# Mutational analysis of a nanobody against a bacterial Tox-PL-2 domain-containing protein

The target is a Tox-PL-2 domain-containing protein from Bacteria.

Target sequence: MVKLNDSQIYQEISKIVNQFELYQCYECAKAVMQWLTDNKIEGKVIELRTRYHDEDYIISDRIGNDQSITTNGKHYGVEVRGRVFDNLSVEGMTRENWLKDFHCQSEEFIITEVGE

Starting nanobody sequence: QVQLVESGGALVQPGGSLRLSCAASGFTTKPVLSRWYRQAPGKEREWVAGISYKDGYTSYEDSVKGRFTISRDDARNTVYLQMNSLKPEDTAVYYCAKIYFDSSGRAQQYWGQGTQVTVSS

Here is the predicted structure of the unmutated complex.
């Protein structure tokens, strides 16, 4: 098995996430995690959810409109080698910037890491 | 009355700079975001830049990164777009918008009237 450097890993992940549309964040995260597992690369799923159960809508600075990126108050990304990837853009972000990218009514989120 | 008024649009040569302003009045609640959009003739309106009120995080469309800077002055209730190294492709009507969440939890976007930026020799 050929070992990939970080740049190669990011490029392959970018190809994967580019295949997914709005509202496919969970499917995107699963596809990225499967590729990481297949290549013996460690990664983790980051679940972002609104703190209050009646807040079903989240917007992202990256999409550049007021369209919600979710209908159930949840969004997923995959952190690998210091970057978080999701279905909203082809480039990864630092965890700090990824978390700052989202807004909901209360501006309160719960962050959960789901390993492997 | 809630109003957003853009200003600062002008005719400028390629390579030039402009600063656009977006003054807000009549708002009783704090927005979560301010954004700049632009629309060239015959094209769809496209997002250009955004700034978060929570923590000041800024974001930019790829073609303007490194050339445009969004900022805000909360004391003047104004958001700015500093545009440097302007190209003919930047020619458009520029709109500011502010985003709030309503009581149902849906995002609502308020728009200004736009200001024309023309980059031509």
């Amino acid at each position: 098995m050929v070992k990939l450097n970080d740049s190669q890993i990011y490029q392959e992940i970018s190809k994967i996430v580019n295949q997914f549309e709005l509202y496919q964040c969970y499917e995107c995260a699963k596809a990225v995690m499967q590729w990481l597992t297949d290549n013996k690369i460690e990664g983790k799923v980051i679940e972002l959810r609104t703190r209050y159960h009646d807040e079903d809508y989240i917007i992202s600075d990256r999409i550049g409109n007021d369209q919600s990126i979710t209908t159930n108050g949840k969004h997923y990304g995959v952190e690998v080698r210091g970057r978080v990837f999701d279905n909203l853009s082809v480039e990864g972000m630092t965890r700090e910037n990824w978390l700052k990218d989202f807004h909901c009514q209360s501006e309160e989120f719960i962050i959960t890491e789901v390993g492997e | 009355q809630v109003q957003l008024v853009e200003s600062g649009g002008a005719l400028v040569q390629p390579g030039g700079s402009l600063r656009l302003s977006c003054a807000a009045s009549g708002f009783t609640t704090k927005p979560v975001l301010s954004r700049w959009y632009r629309q060239a003739p015959g094209k769809e309106r496209e997002w250009v830049a955004g700034i978060s009120y929570k923590d000041g995080y800024t974001s930019y469309e790829d073609s303007v990164k490194g050339r445009f800077t969004i900022s805000r002055d909360d004391a003047r209730n104004t958001v700015y777009l500093q545009m440097n190294s302007l190209k003919p492709e930047d020619t458009a009507v520029y709109y500011c918008a502010k985003i709030y969440f309503d009581s149902s939890g849906r995002a609502q976007q308020y728009w200004g009237q736009g200001t024309q930026v023309t980059v031509s020799s």

All complexes described here are computed models, and the binding outcomes drawn from them are predictions rather than measurements.

## CDR contacts with the target loops

The first mutant combines p.Ser52Leu in the binder's CDR2 with p.Gln109His in CDR3 (numbering is sequential along each chain). Ser52 only grazes target His103, while Gln109 rests against target Asp66. The modelled interface deteriorates relative to the starting design, which remains the template, the best design so far. No reliable binding pose emerges, so the loss cannot be traced to either mutation.

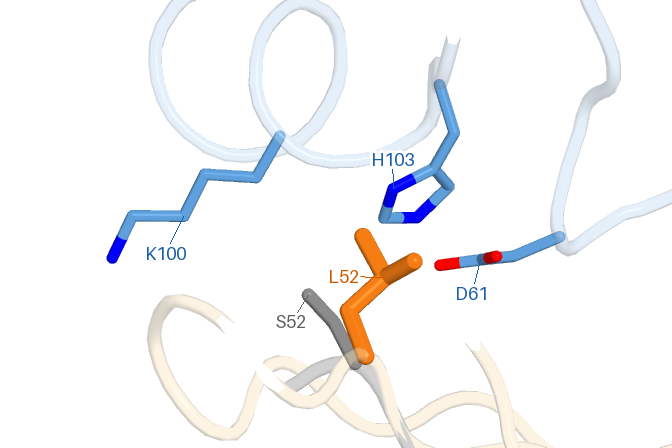
Binder p.Ser52Leu, overlaid on the template's pose near target Asp61, Lys100 and His103, with the old side chain gray, the new one orange and target residues blue. Each close-up shows one of several predicted models, with close polar atoms joined by dashes; the description keeps to bonds found in a majority of the models.

In the template, binder Leu33 of CDR1 lies against target His103, and binder Phe101 of CDR3 spans target Ile59, His103, Cys104 and Gln105. With p.Leu33His and p.Phe101Tyr together, the modelled interaction gets much weaker, and the nanobody cannot be placed with confidence. Both mutations add polar groups to a hydrophobic contact, where burying them may be costly.

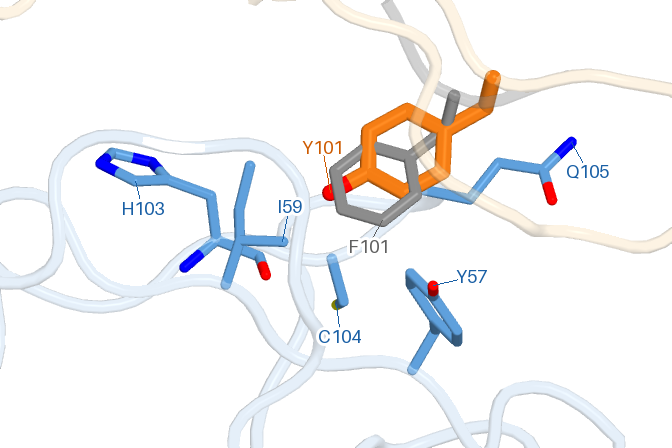
Binder p.Phe101Tyr among target Tyr57, Ile59, His103, Cys104 and Gln105.

The mutation p.Ala107Tyr puts an aromatic ring in CDR3, where a methyl group meets target Ile59 and Asp66. The modelled interface deteriorates sharply. The complex is too uncertain to show new contacts, but a space that suits alanine plausibly has no room for tyrosine.

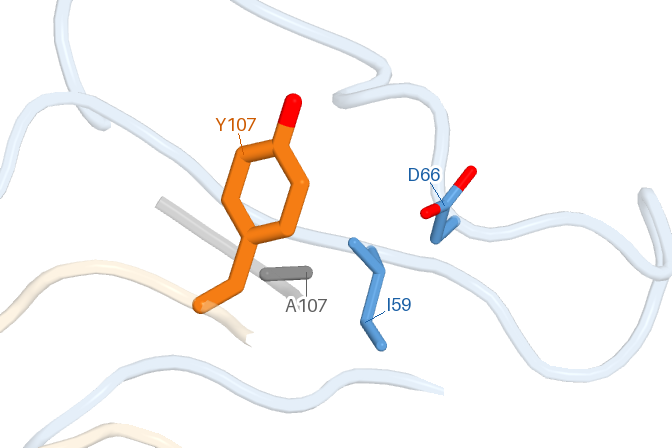
Binder p.Ala107Tyr, overlaid on the template's pose beside target Ile59 and Asp66.

Next, p.Arg106Asp reverses the charge of a binder residue that lies against target Tyr57 and hydrogen bonds to it. The result is a weaker modelled interaction, without a dependable pose. Aspartate is probably too short to cover the aromatic ring as arginine does.

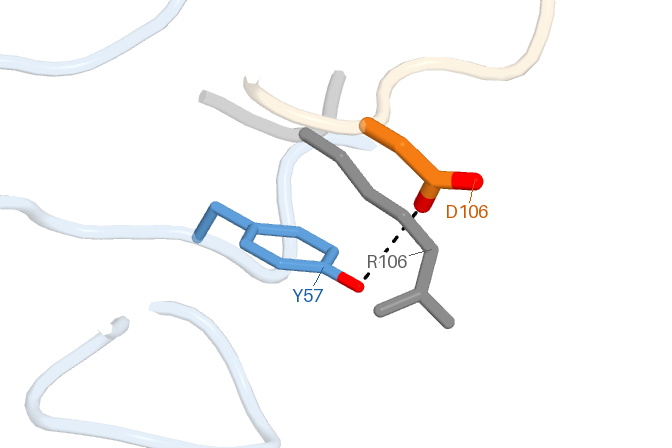
Binder p.Arg106Asp beside target Tyr57.

In CDR2, p.Lys54Thr shortens a side chain that contacts target Glu107. The modelled interaction becomes far weaker, and no well-defined complex is obtained. The likely reason is that threonine offers neither the reach nor the positive charge that suits this acidic stretch of the target.

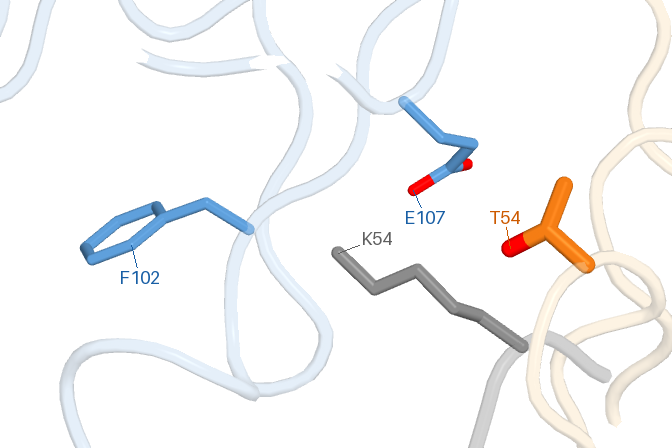
Binder p.Lys54Thr with target Phe102 and Glu107.

Binder Tyr57, in CDR2, leans on the target's helical residues Asn97 and Lys100. The mutation p.Tyr57Ser is paired with p.Ala107Arg, at the position facing target Ile59 and Asp66. A large deterioration of the modelled interface follows, leaving the pose unresolved. Loss of the ring, crowding by arginine or both could be responsible; placing a positive charge near target Asp66 is evidently not enough.

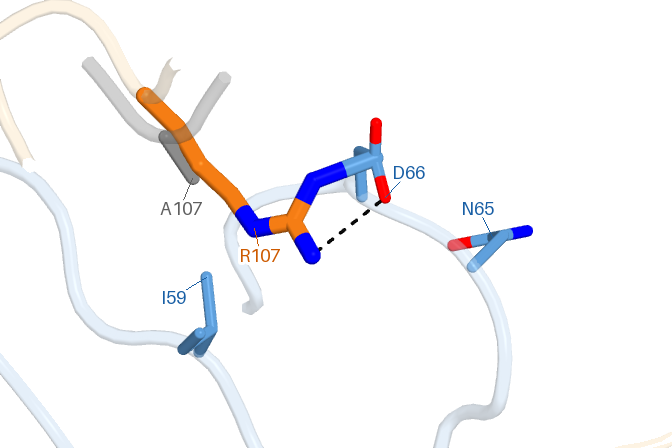
Binder p.Ala107Arg near target Ile59, Asn65 and Asp66.

Another mutant alters the same contacts, with p.Tyr57Gln opposite target Asn97 and Lys100 and p.Ala107Phe opposite target Ile59 and Asp66. The modelled interaction again gets much weaker, with no trustworthy pose. Every enlargement of binder Ala107 accompanies a large loss, which suggests a size limit and leaves the separate contribution of binder Tyr57 unknown.

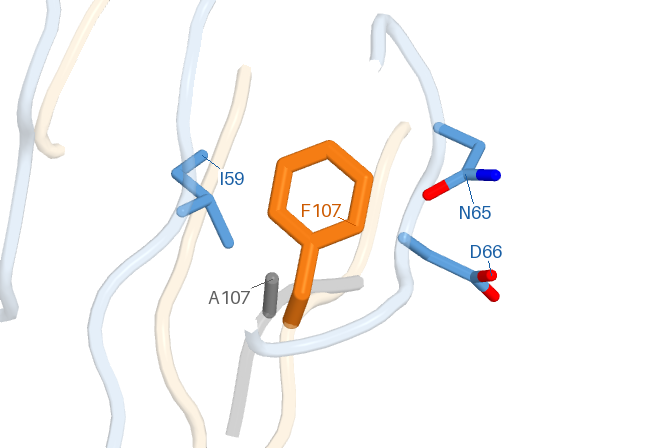
Binder p.Ala107Phe near target Ile59, Asn65 and Asp66.

The mutations p.Asp55Gly and p.Gly105Asn affect peripheral binder residues: Asp55 brushes target Lys100, and Gly105 brushes target Tyr57 and Gln105. The modelled interface deteriorates markedly, and the binder's placement becomes uncertain. Such faint contacts do not explain the loss, although adding or removing glycine can change a loop's preferred shape.

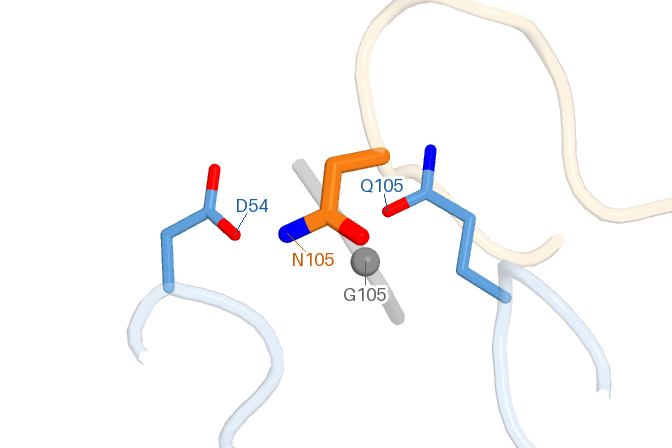
Binder p.Gly105Asn, overlaid on the template's pose near target Asp54 and Gln105.

## CDR2 near target His103 and CDR3 near target Tyr57

The mutation p.Ser52Arg exchanges the small serine that scarcely reaches target His103 for a long, cationic residue. The modelled interface improves, and this mutant becomes the template. Binder Arg52 lies against target Glu107, and framework Trp47 gains a contact with target Asp61. Length combined with positive charge probably suits the acidic surroundings, a combination that the earlier leucine lacks.

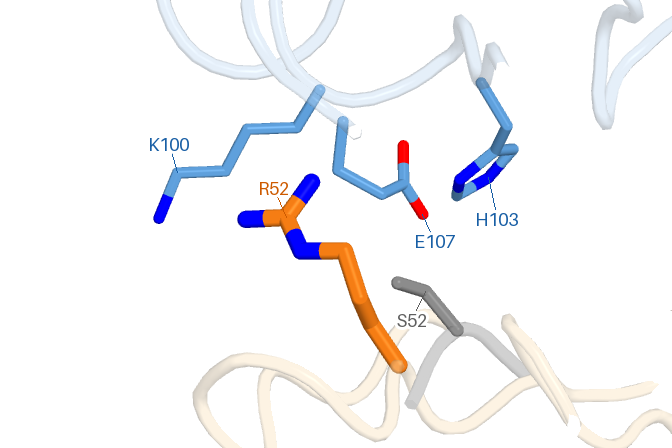
Binder p.Ser52Arg with target Lys100, His103 and Glu107.

On this template, p.Arg106Lys keeps the positive charge of the residue that contacts and hydrogen bonds to target Tyr57. The modelled interaction gets weaker. Lysine still touches the tyrosine but makes no hydrogen bond. Taken with the aspartate result, this suggests that arginine's flat guanidinium group contributes something beyond charge.

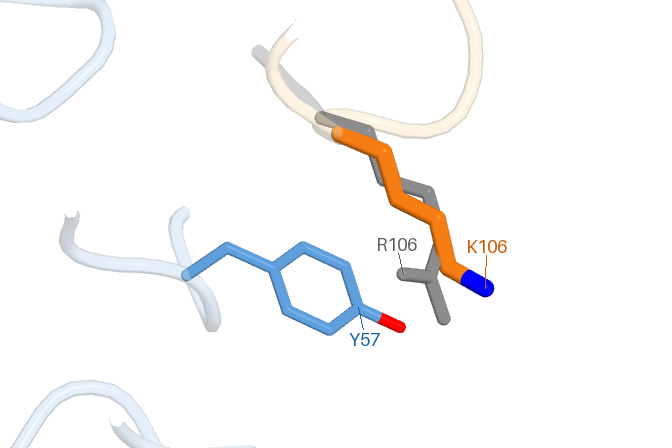
Binder p.Arg106Lys beside target Tyr57.

Within CDR3, p.Ile99Val is combined with p.Gly105Asn. Binder Ile99 makes only glancing contact with target Ile59, as does Gly105 with target Tyr57 and Gln105. The modelled interaction gets stronger, and both mutations are carried forward. Val99 settles against target Ile59, while Asn105 hydrogen bonds to the backbone of target Asp54 and touches target Glu55. Binder Arg52 now also reaches target His103, and binder Lys54 moves its hydrogen bond from the backbone of target Glu107 to that of Ser106. The smaller valine may let the loop seat more closely while the amide extends the interface, but their effects are not separated. The earlier loss with p.Gly105Asn may therefore reflect its partner mutation or the different template.

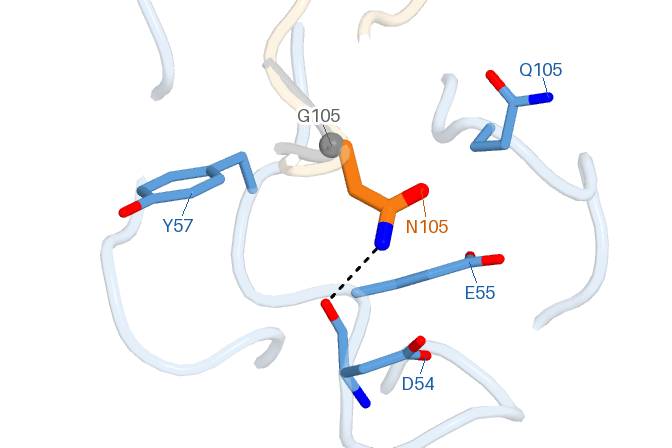
Binder p.Gly105Asn with target Asp54, Glu55, Tyr57 and Gln105.

## CDR1 opposite target His103 and Glu107

The next mutant carries p.Leu33Arg, replacing the leucine against target His103, and p.Ser104Asp, replacing a serine that skims target Tyr57. The modelled interface deteriorates greatly. Arg33 forms a salt bridge with target Asp61 and hydrogen bonds to the backbone of target Ser60, Ile63 and Asn65, while Asp104 stays marginal. The pose shifts, however: binder Arg35 loses its own salt bridge to target Asp61, and binder Tyr37 no longer packs against target Gly64. The new arginine seems to compete for a loop that is already engaged, so added polar contacts need not bring a net gain.

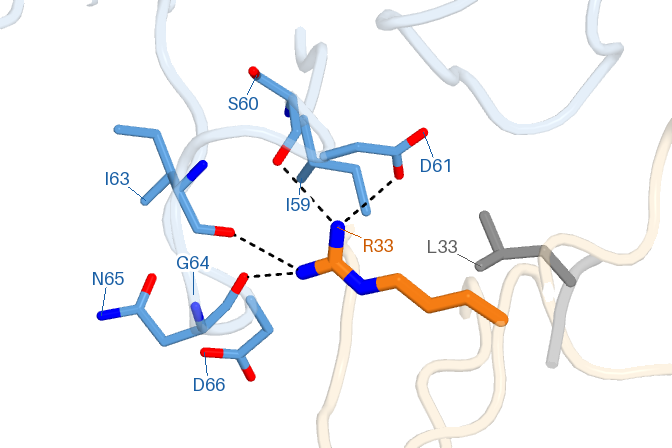
Binder p.Leu33Arg beside the target loop, including Ser60, Asp61, Ile63 and Asn65.

Also in CDR1, p.Lys30Asn changes a residue with no persistent target contact, and p.Val32Ser changes one that rests on target Glu107. Together they improve the modelled interface and enter the template. Neither new side chain holds a steady contact. Instead, binder Arg52 gains a salt bridge with target Glu107, and binder Arg35 and Tyr37 hydrogen bond to the backbone of target Ser60 and Asp61, respectively. Binder Arg106 loses its hydrogen bond to target Tyr57, so that bond appears dispensable here. The benefit seems indirect, perhaps because a smaller, polar neighbour lets the glutamate pair with Arg52, although neither mutation is tested alone.

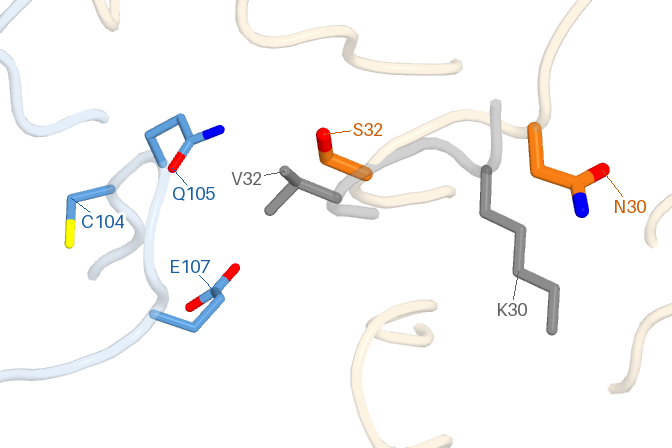
Binder p.Val32Ser and p.Lys30Asn with target Cys104, Gln105 and Glu107.

Introduced by itself, p.Leu33Ser makes the side chain against target His103 small and polar. The modelled interaction is much weaker. Ser33 hardly reaches target His103 or Glu107. Binder Arg52 loses its contact with the former and its salt bridge to the latter, and binder Phe101 parts from target Ile59. Gains elsewhere, including a hydrogen bond from binder Ser32 to target Glu107, do not compensate. Leucine thus appears to support its neighbours' contacts as well as making its own.

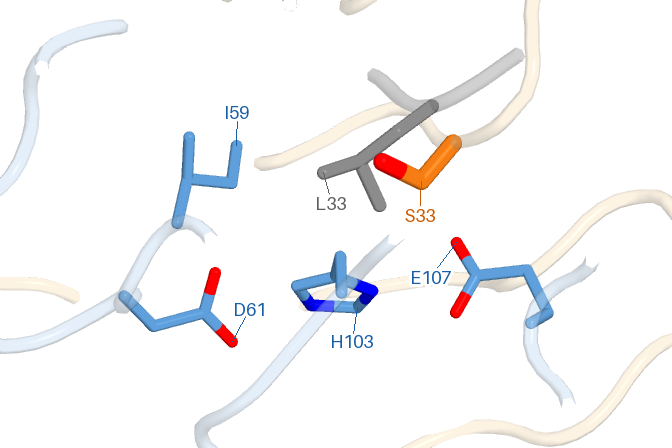
Binder p.Leu33Ser among target Ile59, Asp61, His103 and Glu107.

## The surface spanning target Asp61, His103 and Glu107

The mutation p.Arg52Ala truncates the binder side chain that lies across target His103 and Glu107 and pairs with the latter's charge. The modelled interface deteriorates severely. Alanine makes no lasting target contact, and binder Phe101 also loses target His103. This supports the inference that position 52 needs arginine's reach and charge.

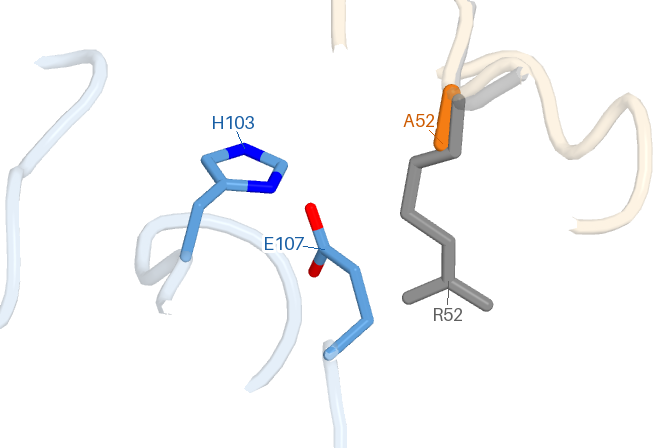
Binder p.Arg52Ala opposite target His103 and Glu107.

In the mutant combining p.Leu33Phe and p.Arg106Ala, the residue against target His103 grows and the one against target Tyr57 shrinks. The modelled interaction weakens greatly, and no convincing pose is found. Phenylalanine may overfill the leucine's space, but the other replacements of binder Arg106 are unfavourable on their own, so either mutation could contribute.

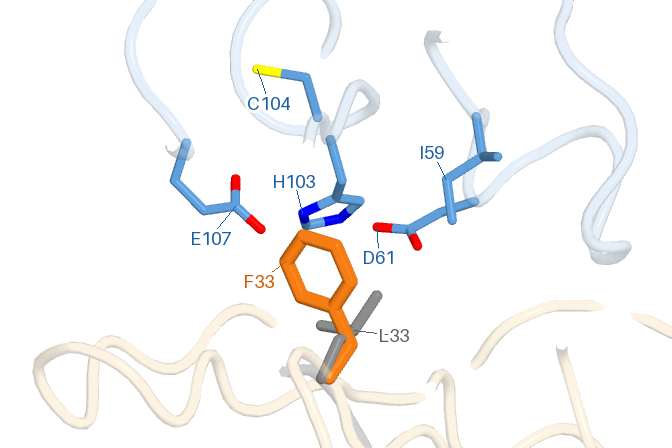
Binder p.Leu33Phe, overlaid on the template's pose among target Ile59, Asp61, His103, Cys104 and Glu107.

Binder Arg35 hydrogen bonds to the backbone of target Ser60 and forms a salt bridge with target Asp61. Here p.Arg35Leu accompanies p.Arg52Gly, which removes the side chain contacting target His103 and Glu107. A steep deterioration of the modelled interface results, with the binder's orientation undetermined. Loss of the salt bridges is a likely cause, although the alanine mutant suggests that truncating Arg52 could suffice.

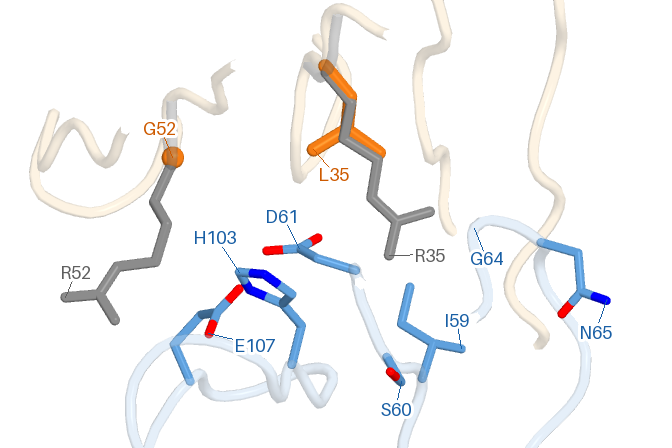
Binder p.Arg35Leu and p.Arg52Gly, overlaid on the template's pose near target Ser60, Asp61, His103 and Glu107.

The mutations p.Arg35Lys and p.Val99Leu conserve the charge facing target Ser60 and Asp61 and the aliphatic character facing target Ile59. The modelled interaction gets far weaker, and no reliable contacts can be read. Lysine may be unable to engage backbone and carboxylate together as arginine does, or leucine may crowd a space that fits valine.

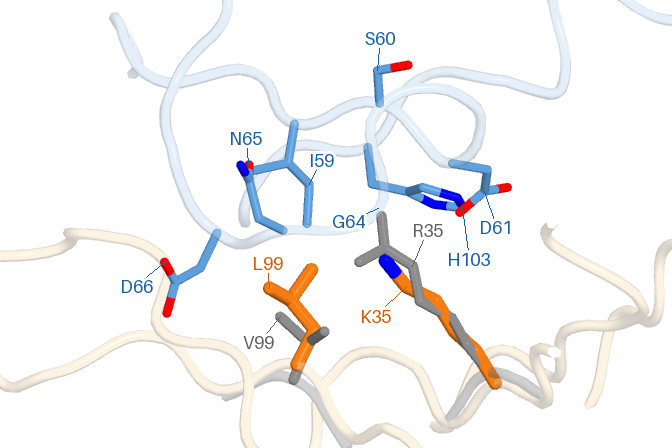
Binder p.Arg35Lys and p.Val99Leu, overlaid on the template's pose near target Ile59, Ser60, Asp61 and their neighbours.

## The interface as a whole

The best design carries p.Lys30Asn, p.Val32Ser, p.Ser52Arg, p.Ile99Val and p.Gly105Asn. Its modelled interaction is much stronger than that of the starting nanobody, and its interface is predicted with confidence.

Final sequence: QVQLVESGGALVQPGGSLRLSCAASGFTTNPSLSRWYRQAPGKEREWVAGIRYKDGYTSYEDSVKGRFTISRDDARNTVYLQMNSLKPEDTAVYYCAKVYFDSSNRAQQYWGQGTQVTVSS

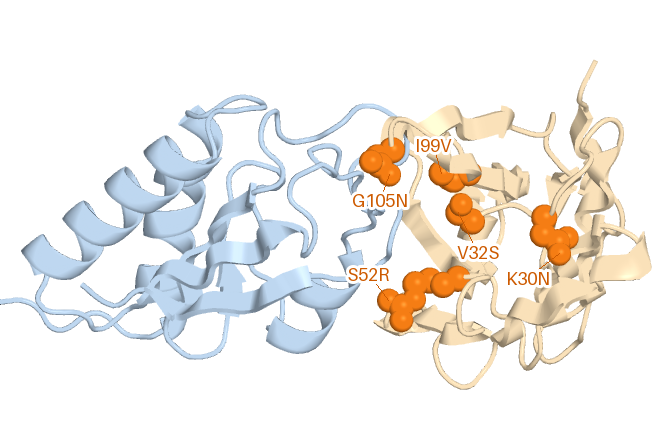
The final complex, with the target pale blue, the binder pale orange and side chains that differ from the start as orange spheres.

The predictions favour a hydrophobic centre flanked by long, positively charged side chains. Binder Leu33, Val99, Phe101 and Ala107 cover the patch around target Ile59 and His103, with single mutations supporting a medium aliphatic residue at position 33 and a small one at 107. Around them, binder Arg35, Arg52 and Lys54 pair with target Asp61, Glu107 and Glu108, respectively, while Arg106 lies against target Tyr57. The evidence is direct for binder positions 52, 54 and 106, whereas Arg35, Val99 and Phe101 are changed only in combination.

At the edges, the favoured binder has Asn105 bonded to the backbone of target Asp54, Tyr57 against target Lys100, Gln109 along target Gly64 to Asp66, and a small polar residue at position 32, though none is tested in isolation. Framework Tyr37 and Trp47 add contacts with target Asp61. The predictions argue against bulk at binder position 107, shortening the basic side chains, replacing Leu33 with a polar residue, and adding charges that compete with an existing salt bridge.